# Designing a nanobody against a DUF1902 protein

The target is a DUF1902 domain-containing protein from Sphingomonadales.

Target sequence: MKPEPILSVQVAVEWDDEAGVWVATSDDVPGLTAEHADFRALQGIVLELIPVLLVENDMLPDLHGQQQLPVHIAASALAKGKALVAA

Starting nanobody, numbered sequentially along the chain: EVQLQESGGGLVQAGGSLRLSCAASGRTSSIISMGWFRQAPGKEREFVAEILWLSGDTYYADSVKGRFTISRDNAKNTVYLQMNSLKPEDTAVYYCAAYIVTRRHGPYWGQGTQVTVSS

Computed backbone of the complex, before any changes:
Amino acid sequence: MKPEPILSVQVAVEWDDEAGVWVATSDDVPGLTAEHADFRALQGIVLELIPVLLVENDMLPDLHGQQQLPVHIAASALAKGKALVAA
Amino acid sequence: EVQLQESGGGLVQAGGSLRLSCAASGRTSSIISMGWFRQAPGKEREFVAEILWLSGDTYYADSVKGRFTISRDNAKNTVYLQMNSLKPEDTAVYYCAAYIVTRRHGPYWGQGTQVTVSS
């Protein structure tokens, strides 16, 4: 029985306004949860974490001679505010 | 489990330089990155600099670019922050942070070291 190949890793990043950090998760990488105040640093951290976690979980796909695994990172933020309504 | 020991804080005149160090001990083989944050009185903790452990790639807050340099010594599990051209606005407690593979909820934090920049 051969597993389904991972063609690319999908990472969701969400701003946590209460904690003041970006939070990264992925359904493709069990155990991936990372947070950082700086989005670019978080991207770097996630890219280094992914192969380690995939190897630990015995989920690293056959790369067919490739030395890189594609990763797609999509980020969103919910911002709430109040507009002043003049009396 | 990782323990962080910071050093190098102190009082310095504006325009001066200071070098912070942070040594990691314990289960250091799982370190992914180390970095520095700072917190001034009455303000939220803010990101200063980060270095990725394998690649050595660095990231800086805009307020410190060109003045601060983060570096590492992987053999000593130590990160350094060279702070040049210091301003009174850099006055804060500086915290070392280490991200590791097995910690799901944020980094390990050091206890902090005070940096005071006099005008």
């Amino acid at each position: 029985m051969k597993p389904e190949p991972i063609l690319s890793v999908q990472v969701a990043v969400e701003w946590d306004d209460e904690a003041g950090v970006w939070v990264a998760t992925s359904d493709d990488v069990p155990g991936l949860t990372a947070e950082h105040a700086d989005f670019r640093a978080l991207q770097g951290i996630v890219l280094e974490l992914i192969p380690v976690l995939l190897v630990e979980n015995d989920m690293l796909p056959d790369l067919h001679g490739q030395q890189q695994l594609p990763v797609h990172i999509a980020a969103s933020a919910l911002a709430k505010g109040k507009a002043l309504v003049a009396a | 489990e990782v323990q962080l020991q910071e050093s190098g804080g102190g009082l310095v005149q504006a325009g001066g330089s200071l070098r912070l160090s942070c040594a990691a001990s314990g289960r250091t083989s799982s370190i992914i990155s180390m970095g520095w944050f700072r917190q001034a009185p009455g303000k939220e903790r803010e990101f200063v600099a980060e270095i990725l452990w394998l690649s050595g790639d660095t990231y800086y807050a805009d307020s410190v670019k060109g003045r601060f340099t983060i570096s590492r010594d992987n053999a000593k599990n130590t990160v350094y922050l060279q702070m040049n051209s210091l301003k009174p606005e850099d006055t804060a407690v500086y915290y070392c942070a280490a991200y590791i593979v097995t910690r799901r909820h944020g980094p390990y934090w050091g206890q902090g070291t005070q940096v005071t920049v006099s005008s």

None of these binders has been made or tested, so all structures and binding effects are computed predictions.

## The CDR loops at the target's strand and helix

Problem: What do the binder replacements L54→S, H105→P and P107→H do to predicted affinity?

Solution: They raise it, and this mutant becomes the parent sequence, the best design so far and the base for further changes. In CDR2, S54 keeps leucine's backbone hydrogen bond to target E48 but loses its packing there. In CDR3, position 105 trades a faint touch on target E35 for faint ones on G31 and T33, while H107 reaches target H36, where proline had no steady partner. No single replacement can take the credit.

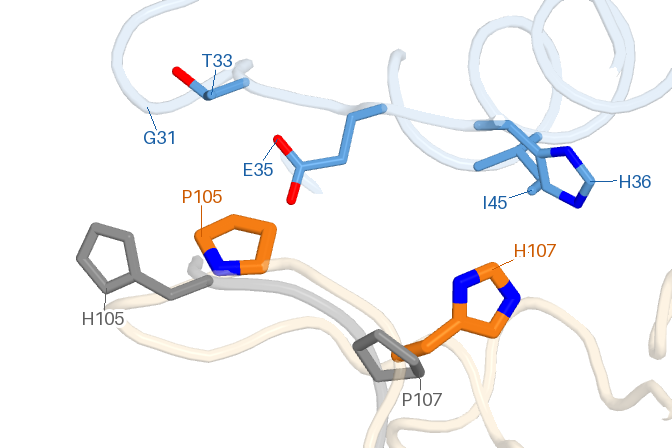
H105→P and P107→H near target T33, E35 and H36, with the old binder laid onto the new pose; old side chains are gray, new ones orange and target residues blue. In every panel, a dashed line is a polar contact in that particular model; the text counts only contacts that most of the models share.

Problem: Could I32→N, L52→Y and Y59→I cost the binder some of its grip?

Solution: Yes, the predicted grip loosens greatly, with no reliable binding position. In the parent sequence, I32 of CDR1 rests on target I45 and L49, while in CDR2, L52 covers target G44, I45 and E48, and Y59 covers R40 and A41. All three lie along one helix, and changing their polarity and size together may spoil the fit.

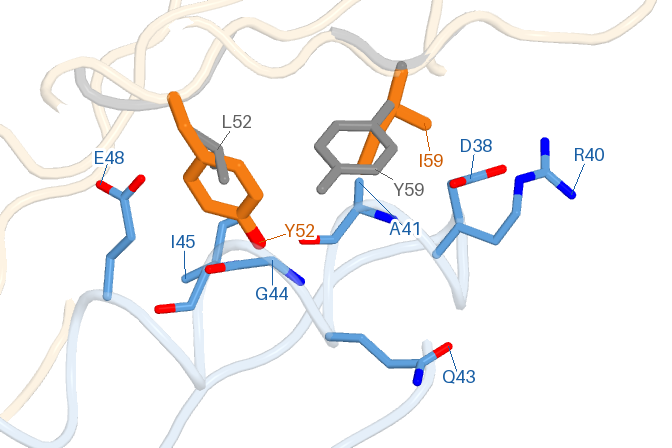
L52→Y and Y59→I laid onto the earlier pose, near target R40, A41, G44 and I45.

Problem: Is the Y99→F mutant worse at binding than the parent sequence?

Solution: No, it is predicted to be better, and it becomes the parent sequence. Tyrosine at this CDR3 position lies against target A34 and I45 and hydrogen-bonds to the backbone of E35. Phenylalanine gives up that bond, keeps the packing and adds target L49. Without its hydroxyl, the ring probably settles better into this nonpolar patch between strand and helix.

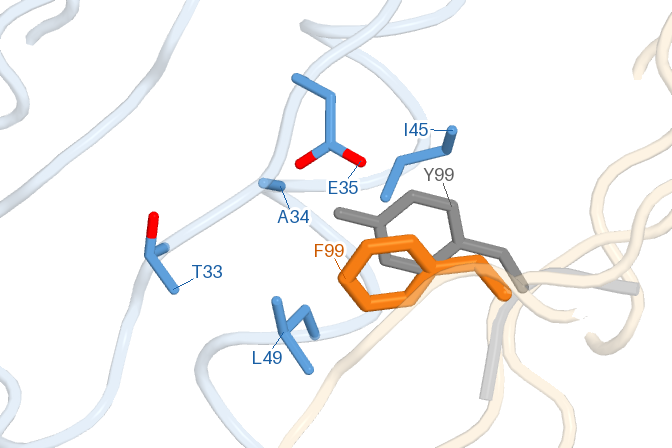
Y99→F beside target A34, E35, I45 and L49.

## Binder position 33 and the target helix

Problem: Compared with the parent sequence, do S33→G, L52→I and Y59→F improve binding?

Solution: No, predicted binding declines sharply, and the placement becomes uncertain. Glycine removes the CDR1 side chain that meets target I45, isoleucine moves a branch where L52 meets the helix, and phenylalanine removes the hydroxyl from Y59. Each looks modest, but their effects cannot be separated.

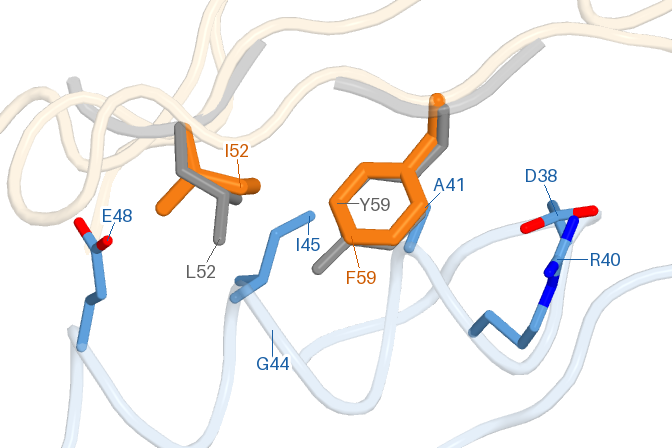
Y59→F and L52→I laid onto the earlier pose, near target R40, A41, G44 and I45.

Problem: After S33→A, does the binder attach better than before?

Solution: No, it is predicted to attach less well. Serine sits against target I45, whereas alanine only grazes it. Binder H107 also leaves target E35, losing a hydrogen bond, and meets H36 instead. Serine may help position the surrounding loops, which would explain why a more nonpolar residue gains nothing beside an isoleucine.

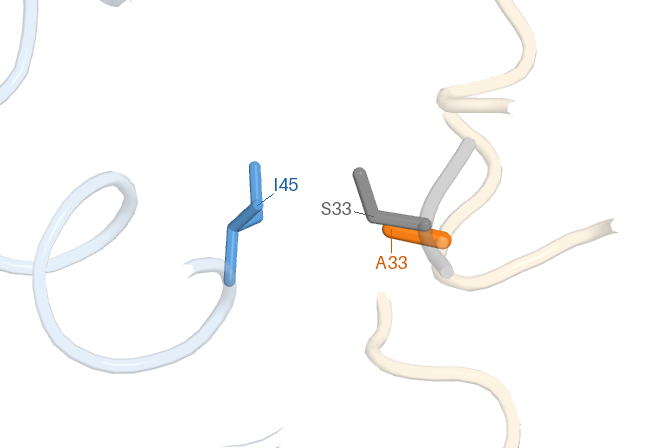
S33→A beside target I45.

Problem: Which direction does binding move with S33→T, S54→I and V101→F?

Solution: Far downward in the prediction, with no dependable complex. In the parent sequence, S33 meets target I45, the S54 backbone bonds to target E48, and V101 of CDR3 touches target V52. All three replacements add bulk, so crowding along the helix is a plausible cause.

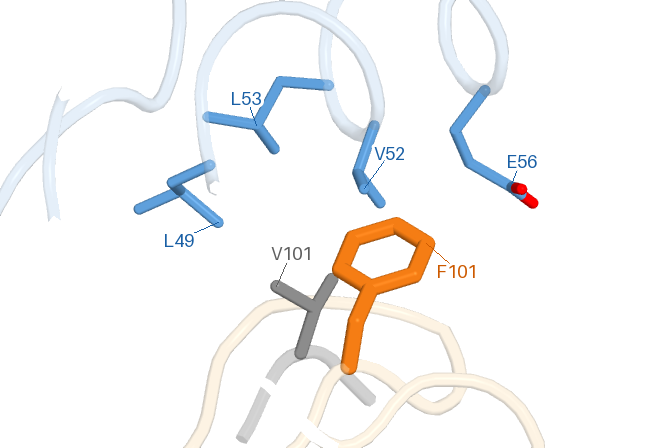
V101→F near target L49, V52, L53 and E56.

## CDR2 positions 52 and 59

Problem: What do L52→Y, S55→R and Y59→W do to affinity?

Solution: They lower predicted affinity greatly and leave the binder's position unresolved. In the parent sequence, S55 hydrogen-bonds to target E48 through both backbone and side chain. Arginine could pair with a glutamate, but may be too long to copy that arrangement, and the larger rings at 52 and 59 may crowd the helix.

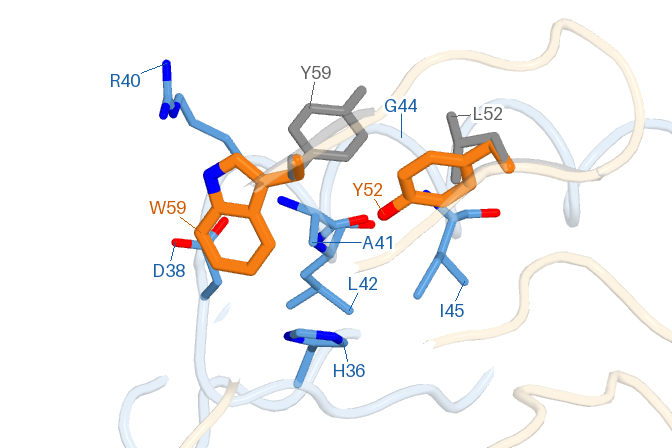
L52→Y and Y59→W laid onto the earlier pose, near target R40, A41, G44 and I45.

Problem: Could L52→F, F99→L and P105→A weaken the binder's hold?

Solution: Yes, the modelled hold weakens drastically, and no trustworthy arrangement emerges. Position 52 grows, while CDR3 loses both the aromatic ring against target A34, I45 and L49 and the rigid proline that by now lies against target L49 and L53. Any of these could be responsible.

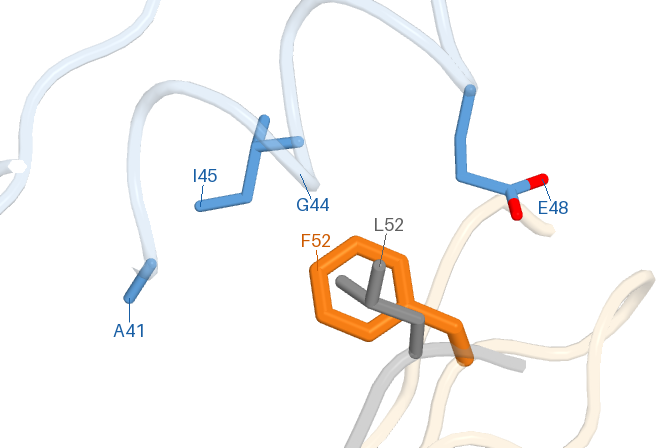
L52→F near target A41, G44, I45 and E48, in the triple mutant.

Problem: Is the mutant with L52→F alone worse than the parent sequence?

Solution: Yes, it is predicted to be far worse and cannot be placed reliably. Leucine fits against target G44, I45 and E48. Glycine has no side chain, so a partner can approach the helix closely there, and the fit may depend on leucine's exact shape. This replacement is harmful enough to account for the previous result.

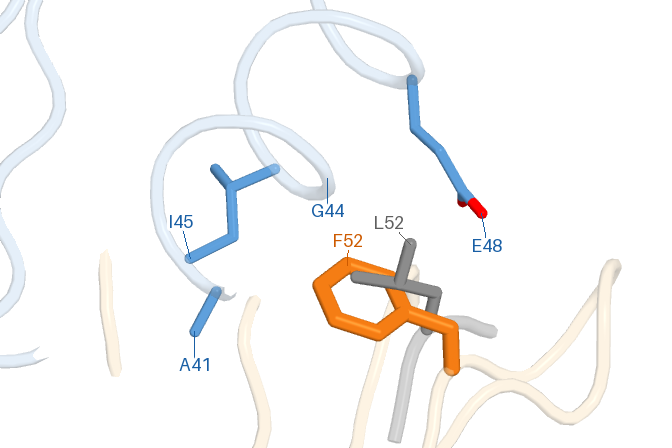
L52→F alone, near target A41, G44, I45 and E48.

Problem: Does Y59→N improve binding over the parent sequence?

Solution: No, computed binding falls steeply, without a credible docking position. Tyrosine lays a broad ring against target R40 and A41. Asparagine can form hydrogen bonds, but is probably too short and polar to provide that surface.

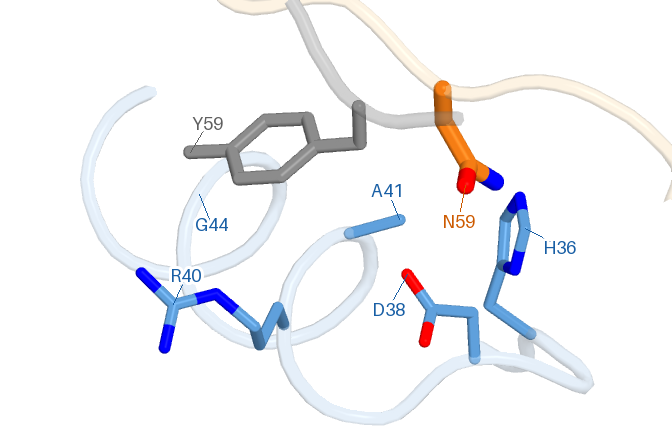
Y59→N near target D38, R40 and A41.

Problem: With Y59→D, does the binder attach better?

Solution: No, it is expected to attach far less well, and its placement is again uncertain. A negative charge might attract target R40, but aspartate gives up the ring that covers R40 and A41, and target D38 is also nearby. Since neutral asparagine fares badly too, losing tyrosine's shape is a likelier explanation than charge alone.

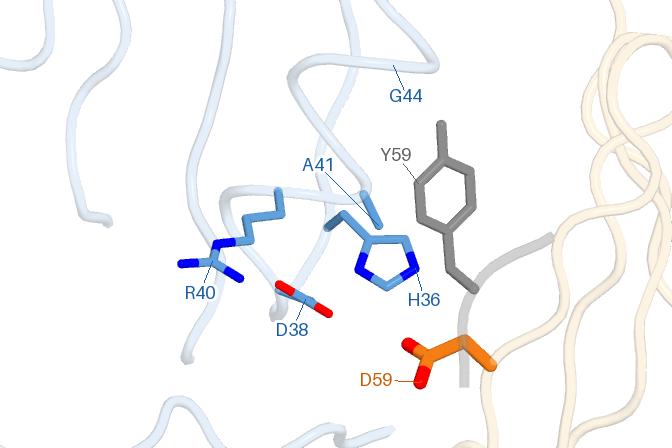
Y59→D near target D38, R40 and A41.

## CDR1 and CDR2 around target E48

Problem: Which way does binding move with I32→G, S55→T and P105→D?

Solution: Steeply downward in the model, which finds no convincing complex. Glycine strips away the side chain that meets target I45, E48 and L49. Threonine keeps a hydroxyl for target E48 but adds a methyl, and aspartate puts a charge where proline meets target L49 and L53. Lost nonpolar contact is a likely contributor.

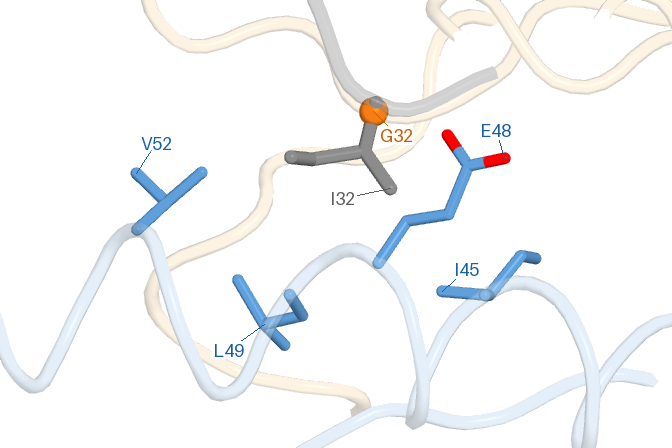
I32→G laid onto the earlier pose, near target I45, E48, L49 and V52.

Problem: How do S33→G, S54→K and Y59→P affect affinity?

Solution: Predicted affinity drops greatly, and the binding position is in doubt. The mutant loses the side chains that meet target I45, R40 and A41, and proline may distort CDR2. Lysine at 54 could attract target E48, but any benefit is hidden in this combination.

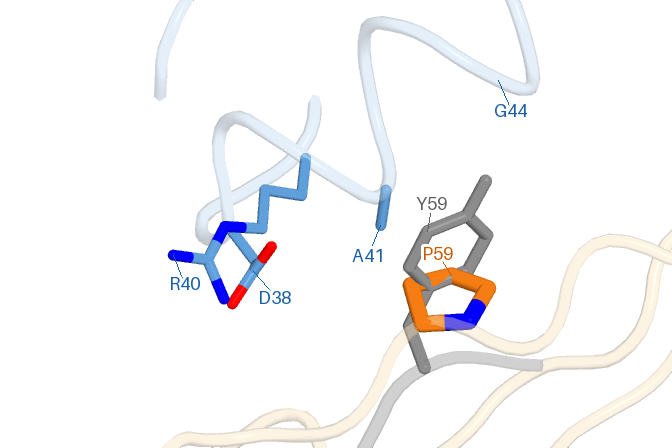
Y59→P near target D38, R40, A41 and G44.

Problem: Could L52→I, S54→P and P105→V loosen the grip?

Solution: Yes, the predicted grip is much looser, with no settled placement. S54 bonds to target E48 through its backbone, and proline lacks the amide hydrogen for such a bond. The other replacements reshape contacts with target I45 and with L49 and L53, so the cause remains open.

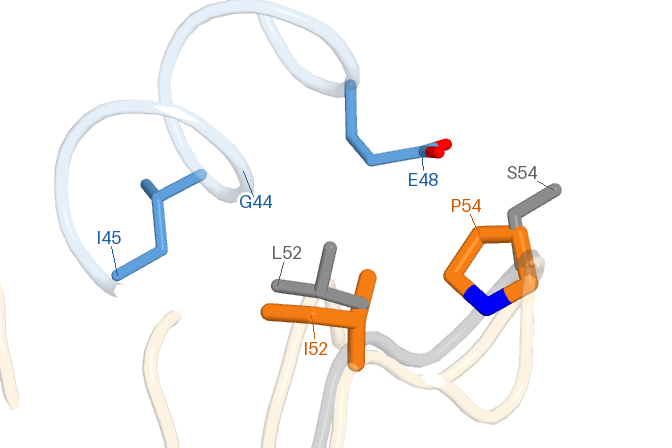
L52→I and S54→P near target G44, I45 and E48.

Problem: Is the mutant with I32→L, L52→I and H107→A a worse binder than the parent sequence?

Solution: Yes, far worse by prediction, and it docks unreliably. Exchanging leucine and isoleucine preserves size but moves the branch points that face the target helix. Alanine also removes the side chain with which H107 touches and hydrogen-bonds to target E35. Either kind of change could matter.

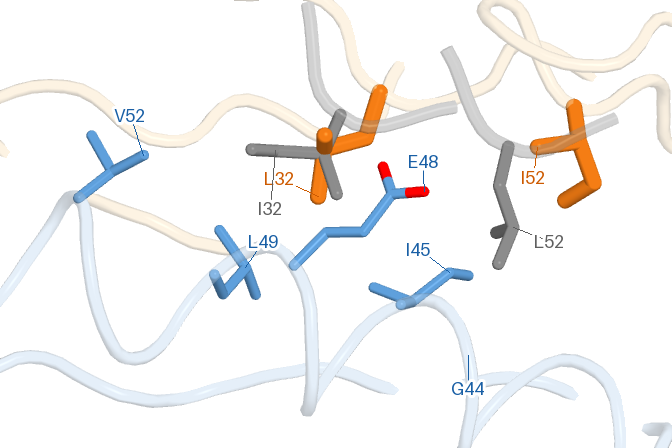
I32→L and L52→I near target G44, I45, E48 and L49.

Problem: Does Y59→H give better binding than the parent sequence?

Solution: No, predicted binding declines severely, and the complex is poorly defined. Histidine keeps an aromatic ring for target R40 and A41, but a smaller, more polar one. Tyrosine's particular reach and shape seem to matter, since no mutant that replaces it holds up.

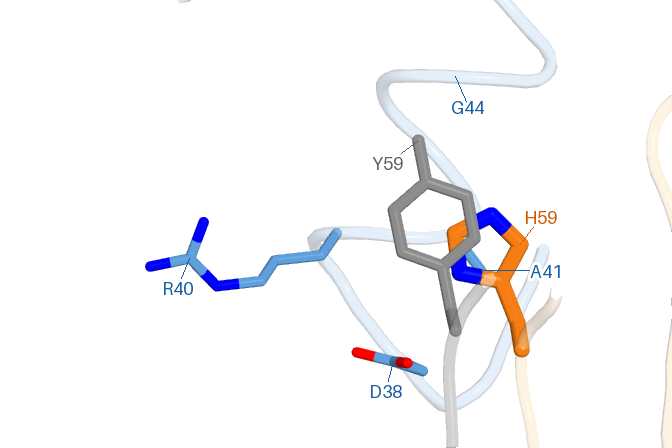
Y59→H near target D38, R40, A41 and G44.

Problem: After I32→L alone, does the binder attach better?

Solution: No, it is predicted to attach far less well. Leucine meets the same target residues as isoleucine: I45, E48 and L49. Elsewhere, binder V101 gains target L49, but binder S33 leaves target I45, binder E50 leaves target A41, and S54 loses its backbone bond to target E48. The different branching may nudge the binder out of alignment, so an unchanged set of neighbours does not guarantee an unchanged fit.

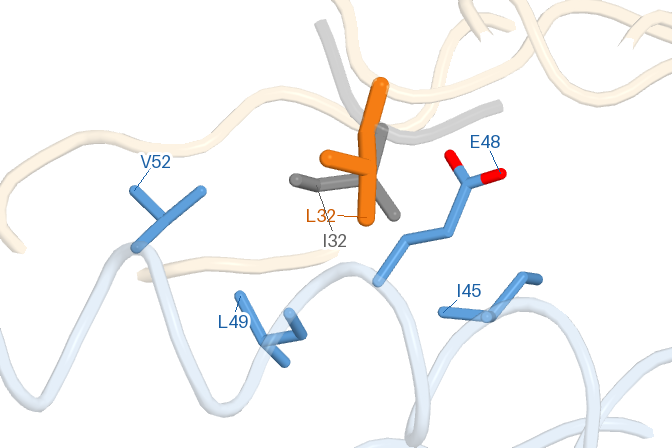
I32→L beside target I45, E48, L49 and V52.

## The middle of CDR3

Problem: Which direction does binding move with R103→G?

Solution: Upward in the prediction, and this mutant becomes the parent sequence. Arginine has no steady partner on the target, and glycine only brushes target E56, so the contacts do not explain the gain. Glycine may let the loop adopt a more comfortable shape.

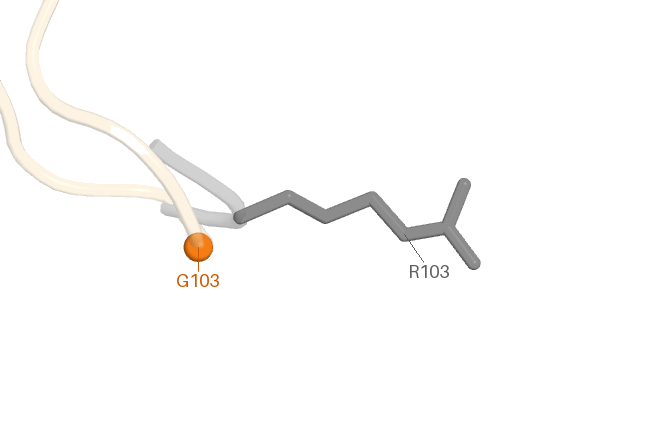
R103→G, with no target residue close enough to be drawn.

Problem: What do I100→L, T102→G and R104→G do to affinity?

Solution: They raise predicted affinity, and all three are kept. None of the old side chains contacts the target steadily, and of the new residues only G104 grazes it, at T33. Their neighbours change more: binder V101 gains target L49, and P105 gains target A34 and a backbone-to-backbone hydrogen bond with target E35. Binder I32, S33 and E50 lose touch with target E48, I45 and A41, respectively. A more pliable loop may settle better against the strand, though the individual contributions are unknown.

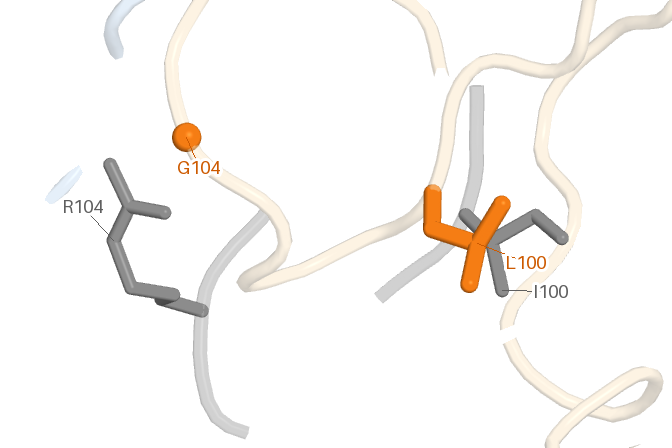
R104→G and I100→L, with the old binder laid onto the new pose and no target residue close enough to be drawn.

## What this target wants from a binder

This last mutant is the best overall, with a confidently modelled interface and far better predicted binding than the starting nanobody. It carries L54→S, Y99→F, I100→L, T102→G, R103→G, R104→G, H105→P and P107→H.

Final sequence: EVQLQESGGGLVQAGGSLRLSCAASGRTSSIISMGWFRQAPGKEREFVAEILWSSGDTYYADSVKGRFTISRDNAKNTVYLQMNSLKPEDTAVYYCAAFLVGGGPGHYWGQGTQVTVSS

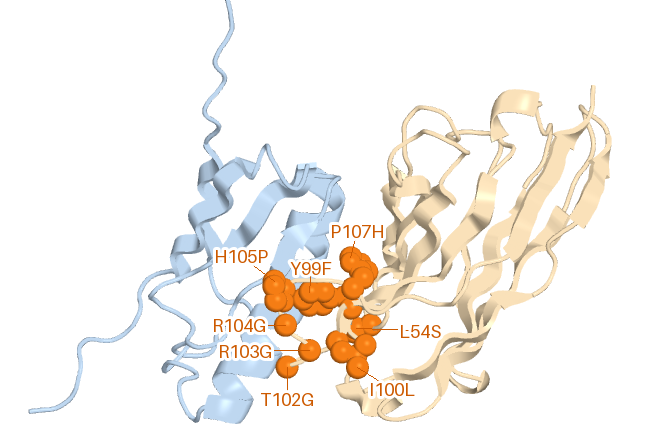
The whole final complex, with the target pale blue, the binder pale orange and side chains that differ from the start as orange spheres.

The predictions favor precisely shaped side chains along the target helix: binder I32 against target I45 and L49, L52 against G44, I45 and E48, and Y59 against R40 and A41. Binder S54 and S55 supply hydrogen bonds to target E48, and serine is preferred to alanine at 33. Binder F47 and E50 meet target H36, though neither is varied, nor is binder K65, which sits near the like charge of target R40.

In CDR3, the predictions favor phenylalanine over tyrosine at 99, facing target A34, I45 and L49. The best design also has the small nonpolar V101 against target L49, V52 and L53, P105 along target T33 to E35, and H107 against target H36. Glycines suit the stretch from 102 to 104, although only G103 shows its benefit alone.

The clearest things to avoid are a phenylalanine at 52, a smaller polar residue at 59 and even the conservative switch to leucine at 32, each of which is enough to cause a large predicted loss of binding.